Engineer: How does an antibody grip a helical surface where charged side chains are interspersed with small hydrophobic patches? That is the problem posed by the lactose-specific EIIA component of the Staphylococcus aureus PTS system.

The target sequence is: MNREEVQLLGFEIVAFAGDARSKFLEALTAAQAGDFAKADALIEEGNNCIAEAHRAQTSLLAKEAQGDDIAYSVTMMHGQDHLMTTILLKDLMKHLLEFYKRG

The starting Fv is: VH: EVQLVQSGAEVKKPGASVKVSCKASGYTFTANEMHWVRQAPGQGLEWIGYILSYLDLSTYARKFQGRVTMTADTSTSTVYMELSSLRSEDTAVYYCARLGPFTNYFINYWGQGTLVTVSS VL: DVQVTQSPSSLSASVGDRVTITCRSSQSVKITRFIIIFSWYLHKPGKAPQLLIYEVSKRASGVPDRFSGSGSGTDFTLTISSLQPEDFATYYCQQLSAAQDTFGQGTKVEIK

Analyst: All structures and binding effects here are computed predictions, not laboratory measurements. Numbering runs sequentially along each chain, and residues without a chain label belong to the target. Each step is compared with the reference, the best design so far.

Engineer: What about heavy-chain E33Y+N104Y with light-chain I35D? The original residues, respectively, form a salt bridge with R55, touch Q66, and rest against S59 and K63.

Analyst: That ranks far lower, with no reliable pose. Losing the salt bridge is a plausible cause, though this step cannot separate the mutations.

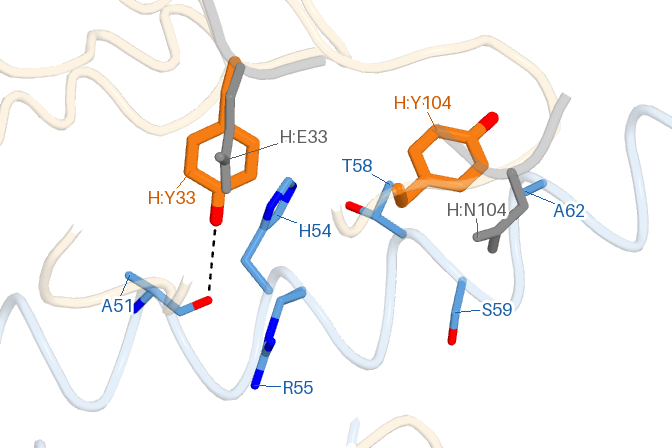
Heavy-chain E33Y+N104Y near H54, R55 and A62, with the old binder overlaid on the new pose, old side chains gray, new ones orange and target residues blue. Throughout, dashed lines are the polar contacts of just the one model drawn; the text counts only contacts that most of the models share.

Engineer: And heavy-chain Y105L, in CDR-H3, where tyrosine makes no consistent contact?

Analyst: It ranks higher and becomes the reference. Leucine meets A65, and heavy-chain P101 reaches S59. A smaller hydrophobic side chain may let the loop settle against the helix.

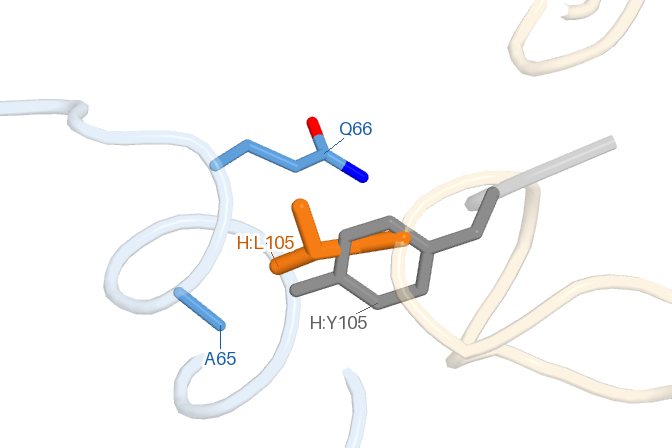
Heavy-chain Y105L beside A65 and Q66.

Engineer: Take heavy-chain S53P+F102I. Serine has no regular partner, while phenylalanine covers T58, L61 and A62.

Analyst: The pair is predicted to be harmless, but is not kept. Proline also lacks a partner, and isoleucine retains T58 and L61, perhaps preserving enough hydrophobic contact.

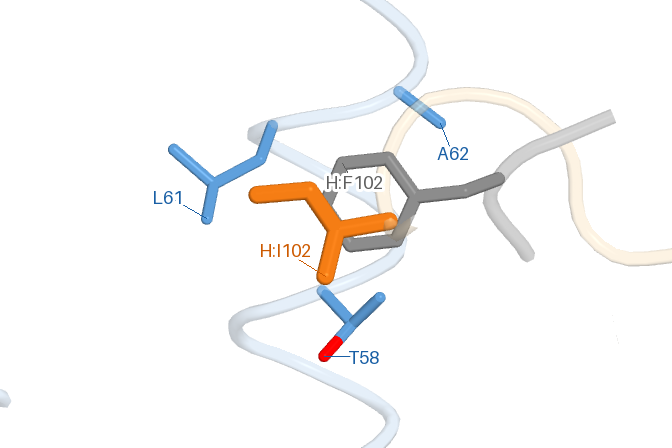
Heavy-chain F102I beside T58, L61 and A62.

Engineer: What does heavy-chain E33Y do alone, replacing the glutamate paired with R55?

Analyst: It ranks far lower, and the binder cannot be placed with confidence. This mutation suffices for a large loss, probably because neutral, bulky tyrosine cannot balance arginine's charge.

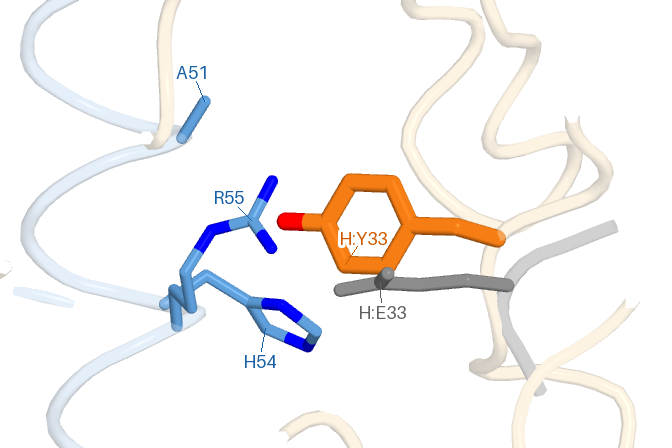
Heavy-chain E33Y near A51, H54 and R55.

Engineer: Consider heavy-chain Y50E with light-chain F34N+K58Q. Tyrosine grazes A51 and R55, phenylalanine covers M1, E5 and L8, and lysine hydrogen-bonds to Q66 near the similarly charged K63.

Analyst: Together they are predicted to be very harmful, leaving the pose uncertain. Losing two aromatic surfaces may outweigh any relief from charge repulsion.

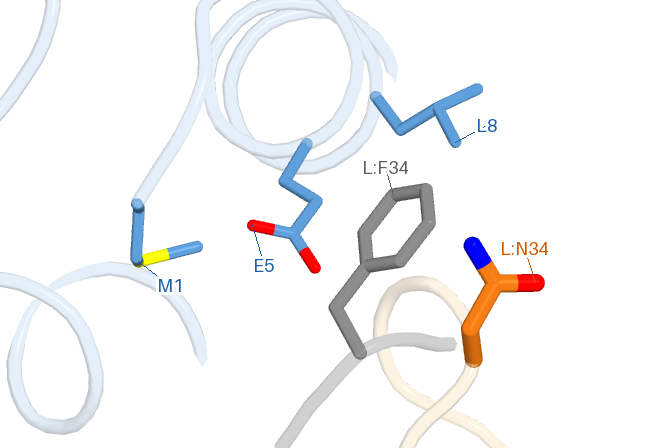
Light-chain F34N near M1, E5 and L8.

Engineer: How about light-chain I31L+A98G? Isoleucine touches R55, and alanine touches E52.

Analyst: This ranks higher and is carried forward. Leucine keeps the R55 contact, while glycine takes over a backbone hydrogen bond to R55 from light-chain S97. Heavy-chain N104 also bonds to A62's backbone. Glycine's flexibility may help, but neither mutation is isolated.

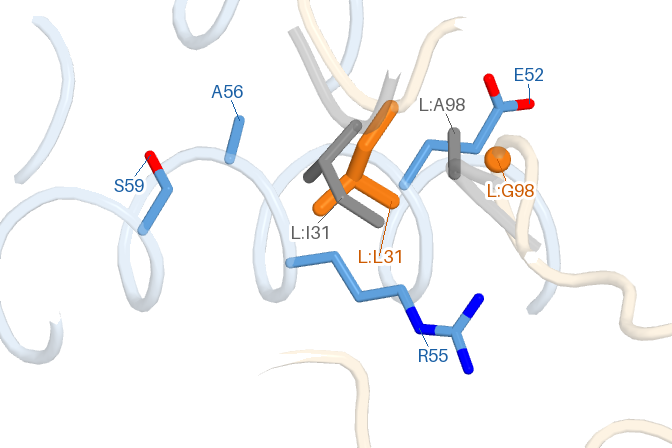
Light-chain I31L+A98G around E52, R55, A56 and S59.

Engineer: Next is heavy-chain N104G with light-chain T32A. Asparagine holds that A62 bond, and threonine lies against L9 and A56.

Analyst: The ranking hardly moves, so the reference stays. Glycine skims A62, A65 and Q66, and alanine keeps L9. A salt bridge from light-chain R33 to E12 may offset packing lost by heavy-chain F102.

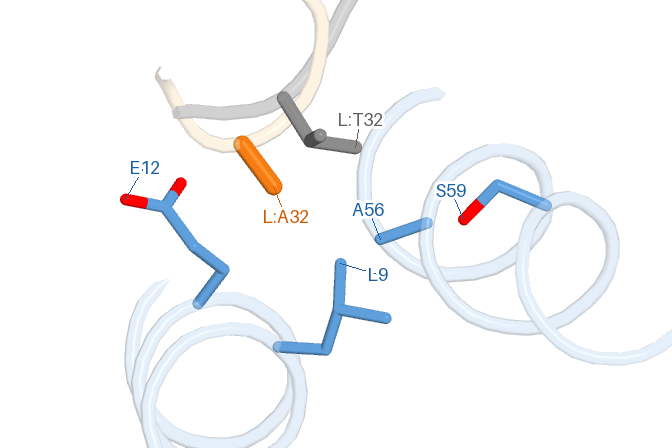
Light-chain T32A near L9, E12, A56 and S59.

Engineer: And heavy-chain N104G alone, removing the side chain bonded to A62?

Analyst: It is predicted to be harmless and is not adopted. Glycine only brushes A62, suggesting that the hydrogen bond is dispensable.

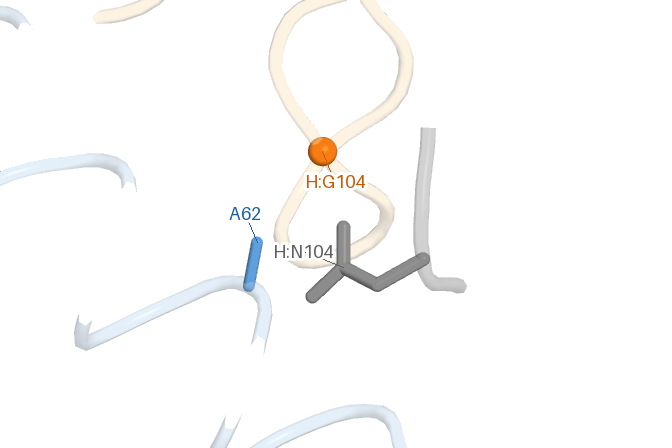
Heavy-chain N104G near A62, with the old binder overlaid on the new pose.

Engineer: What of heavy-chain P101Q+F102D with light-chain A99Q? Proline touches R55, phenylalanine spans R55, T58, S59 and A62, and alanine grazes N48, A51, E52 and R55.

Analyst: That ranks lower. The light-chain glutamine hydrogen-bonds to E52, but the heavy-chain glutamine finds no stable partner and aspartate scarcely reaches the helix. The cost probably comes from losing hydrophobic coverage.

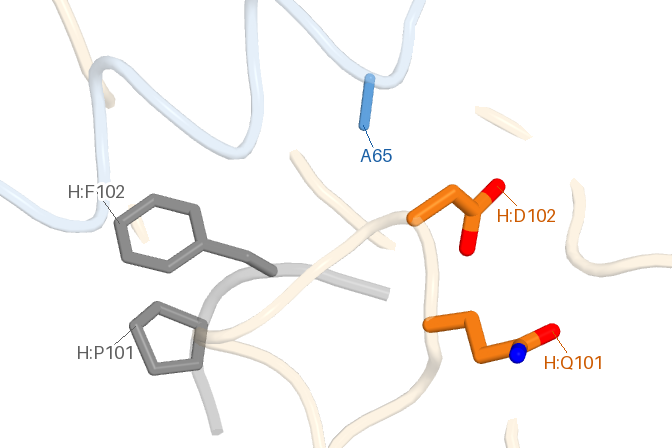
Heavy-chain P101Q+F102D near A65, with the old binder overlaid on the new pose.

Engineer: Suppose heavy-chain Y50Q+F102L joins light-chain G98Y. Tyrosine rests on R55, phenylalanine spans that same stretch, and glycine's backbone bonds to R55.

Analyst: The combination is predicted to be harmful. Glutamine hydrogen-bonds to R55 and the new tyrosine reaches F16 and E52, yet leucine merely skims A62. CDR-H2 also loses contacts with A51, H54 and K90, which may outweigh the gains.

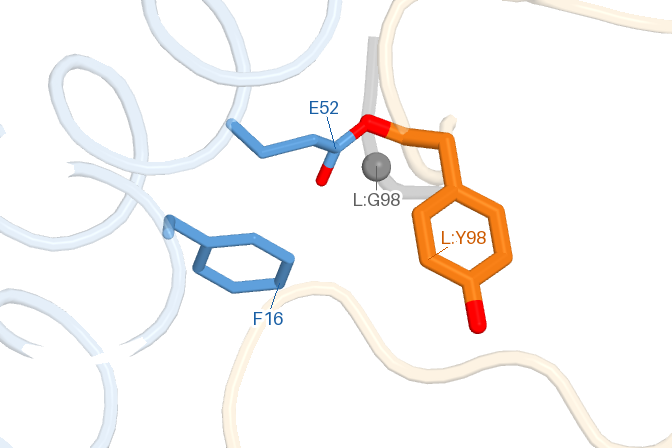
Light-chain G98Y beside F16 and E52.

Engineer: What about light-chain F34Y, on the ring covering M1, E5 and L8?

Analyst: It ranks about level, leaving the reference unchanged. Tyrosine retains only L8, so an aromatic ring against that leucine may be enough.

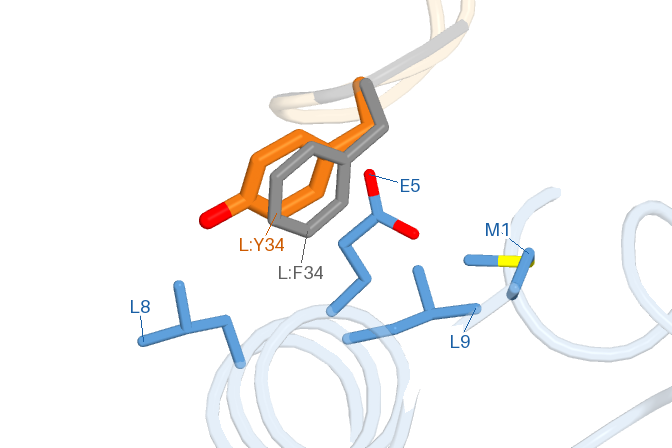
Light-chain F34Y near M1, E5, L8 and L9.

Engineer: And heavy-chain P101Y with light-chain E55L? Proline contacts R55, and glutamate hydrogen-bonds to Q66.

Analyst: This ranks far lower, without a dependable pose. Replacing proline may reshape the loop, and leucine's side chain cannot hydrogen-bond. Either could be responsible.

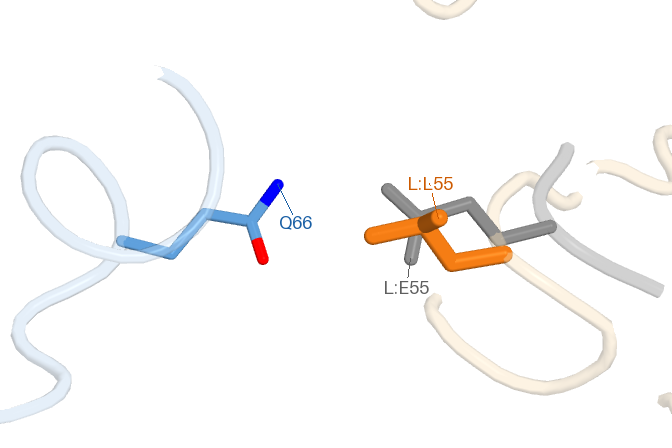
Light-chain E55L near Q66.

Engineer: How does light-chain R33F fare, where arginine leans on L8?

Analyst: It is predicted to be harmless, though not retained. Phenylalanine also meets L8, suggesting that positive charge is optional here.

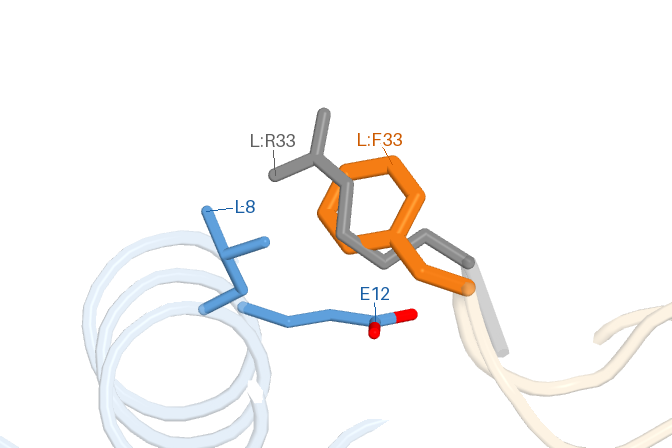
Light-chain R33F beside L8 and E12.

Engineer: Now combine heavy-chain F102I+N104G with light-chain T32A. Phenylalanine covers R55, T58, S59 and A62, asparagine bonds to A62, and threonine touches L9 and A56.

Analyst: This ranks higher and becomes the reference. The pose shifts: isoleucine lies against A65 and Q66, with a backbone hydrogen bond to Q66, and heavy-chain L105 meets R55 and T58. Glycine makes only glancing contact, and alanine keeps L9. Those two mutations were neutral together, so isoleucine makes the difference in this background, possibly because glycine lets the loop rearrange.

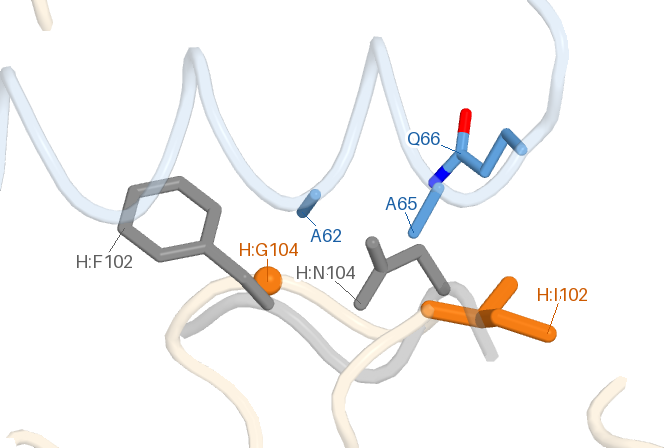
Heavy-chain F102I+N104G near A62, A65 and Q66, with the old binder overlaid on the new pose.

Engineer: Take heavy-chain Y54T+I102E with light-chain L96G. Tyrosine touches and hydrogen-bonds to H54, isoleucine holds A65 and Q66, and leucine flanks R55.

Analyst: The design ranks lower. Threonine and glycine lose their contacts, and glutamate keeps only the backbone bond to Q66. Thinner packing at these sites is the likely cost.

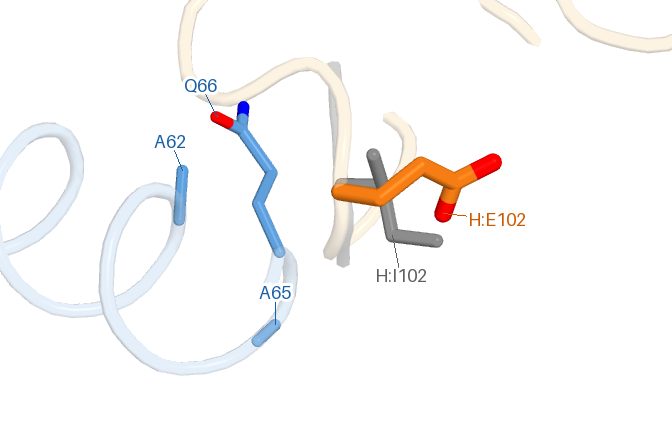
Heavy-chain I102E near A62, A65 and Q66.

Engineer: What about heavy-chain Y54L+L105D with light-chain L31I? Tyrosine engages H54, the heavy-chain leucine covers R55 and T58, and the light-chain leucine touches A56.

Analyst: These are predicted to be very harmful. In a shifted pose, the new leucine misses H54, aspartate bonds to Q66, and isoleucine meets R55 and A56. Heavy-chain I102 loses Q66. Losing the aromatic contact or adding charge at a hydrophobic position may be responsible.

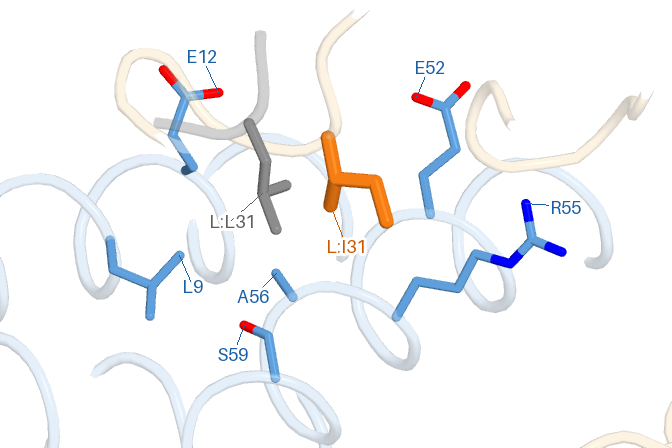
Light-chain L31I near E52, R55, A56 and S59.

Engineer: And heavy-chain S58T, where serine has no consistent target contact?

Analyst: It ranks far lower. Threonine has no partner either, and the light chain even gains contacts with L8, L9 and S59. The contacts do not explain this result.

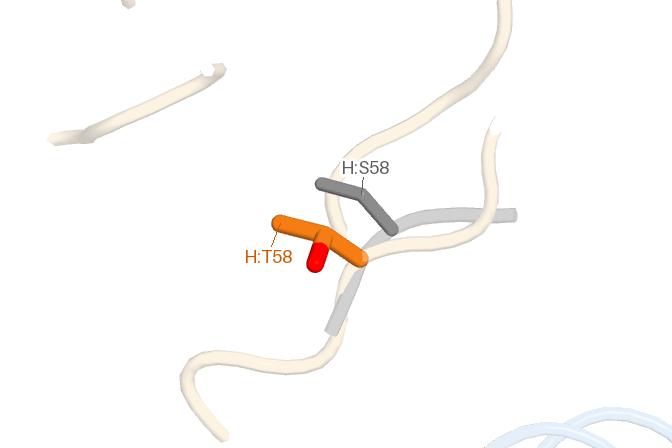
Heavy-chain S58T, with no target residue close enough to draw.

Engineer: What happens with heavy-chain P101L, where proline now grazes A62 and A65?

Analyst: It is predicted to be harmful. Leucine rests on A65, but heavy-chain Y50 loses R55, heavy-chain L55 loses its K90 bond, and heavy-chain I102 stops packing against Q66. Proline's value may lie in shaping the loop.

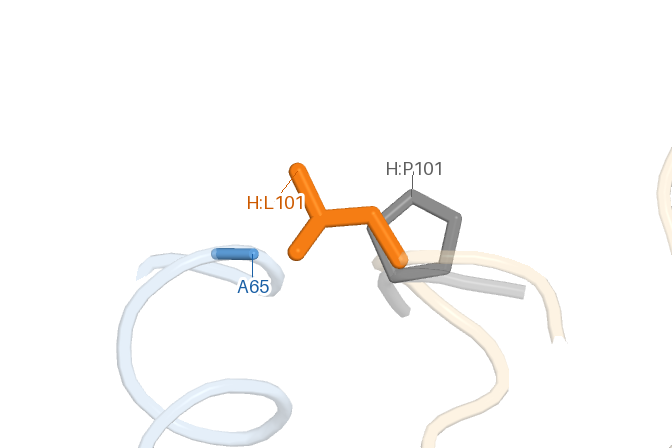
Heavy-chain P101L beside A65.

Engineer: Which design ranks highest overall?

Analyst: The one carrying heavy-chain F102I+N104G+Y105L and light-chain I31L+T32A+A98G. It ranks far higher than the start, with moderate confidence in its predicted interface.

Its sequence is: VH: EVQLVQSGAEVKKPGASVKVSCKASGYTFTANEMHWVRQAPGQGLEWIGYILSYLDLSTYARKFQGRVTMTADTSTSTVYMELSSLRSEDTAVYYCARLGPITGLFINYWGQGTLVTVSS VL: DVQVTQSPSSLSASVGDRVTITCRSSQSVKLARFIIIFSWYLHKPGKAPQLLIYEVSKRASGVPDRFSGSGSGTDFTLTISSLQPEDFATYYCQQLSGAQDTFGQGTKVEIK

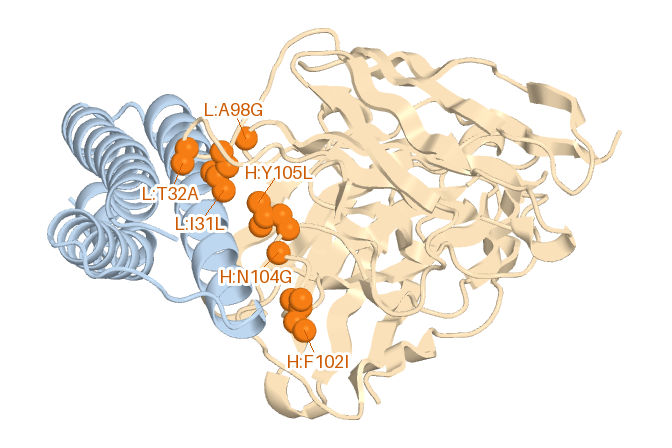
The final complex, with the target pale blue, the binder pale orange and side chains that differ from the start as orange spheres.

Engineer: So what does this target want from a binder?

Analyst: The predictions favor surrounding R55 with negative charge and nonpolar packing. Heavy-chain E33 and light-chain D101 supply salt bridges, and light-chain G98 adds a backbone hydrogen bond. Heavy-chain Y50 and L105 and light-chain L96 enclose the arginine.

Nearby, they favor a hydrogen-bonding aromatic at heavy-chain 54 against H54, and a CDR-H3 combining proline at 101, isoleucine at 102 and glycine at 104. Heavy-chain L52, L55 and L57 extend the packing over H54, I87 and I50. The edge near L8 is more tolerant, accepting phenylalanine or tyrosine at light-chain 34.

They disfavor heavy-chain E33Y, P101L and even the conservative S58T, each harmful alone. Acidic residues at heavy-chain 102 or 105 and replacements of heavy-chain Y50 or Y54 also look unfavorable, although that evidence comes only from combined mutations.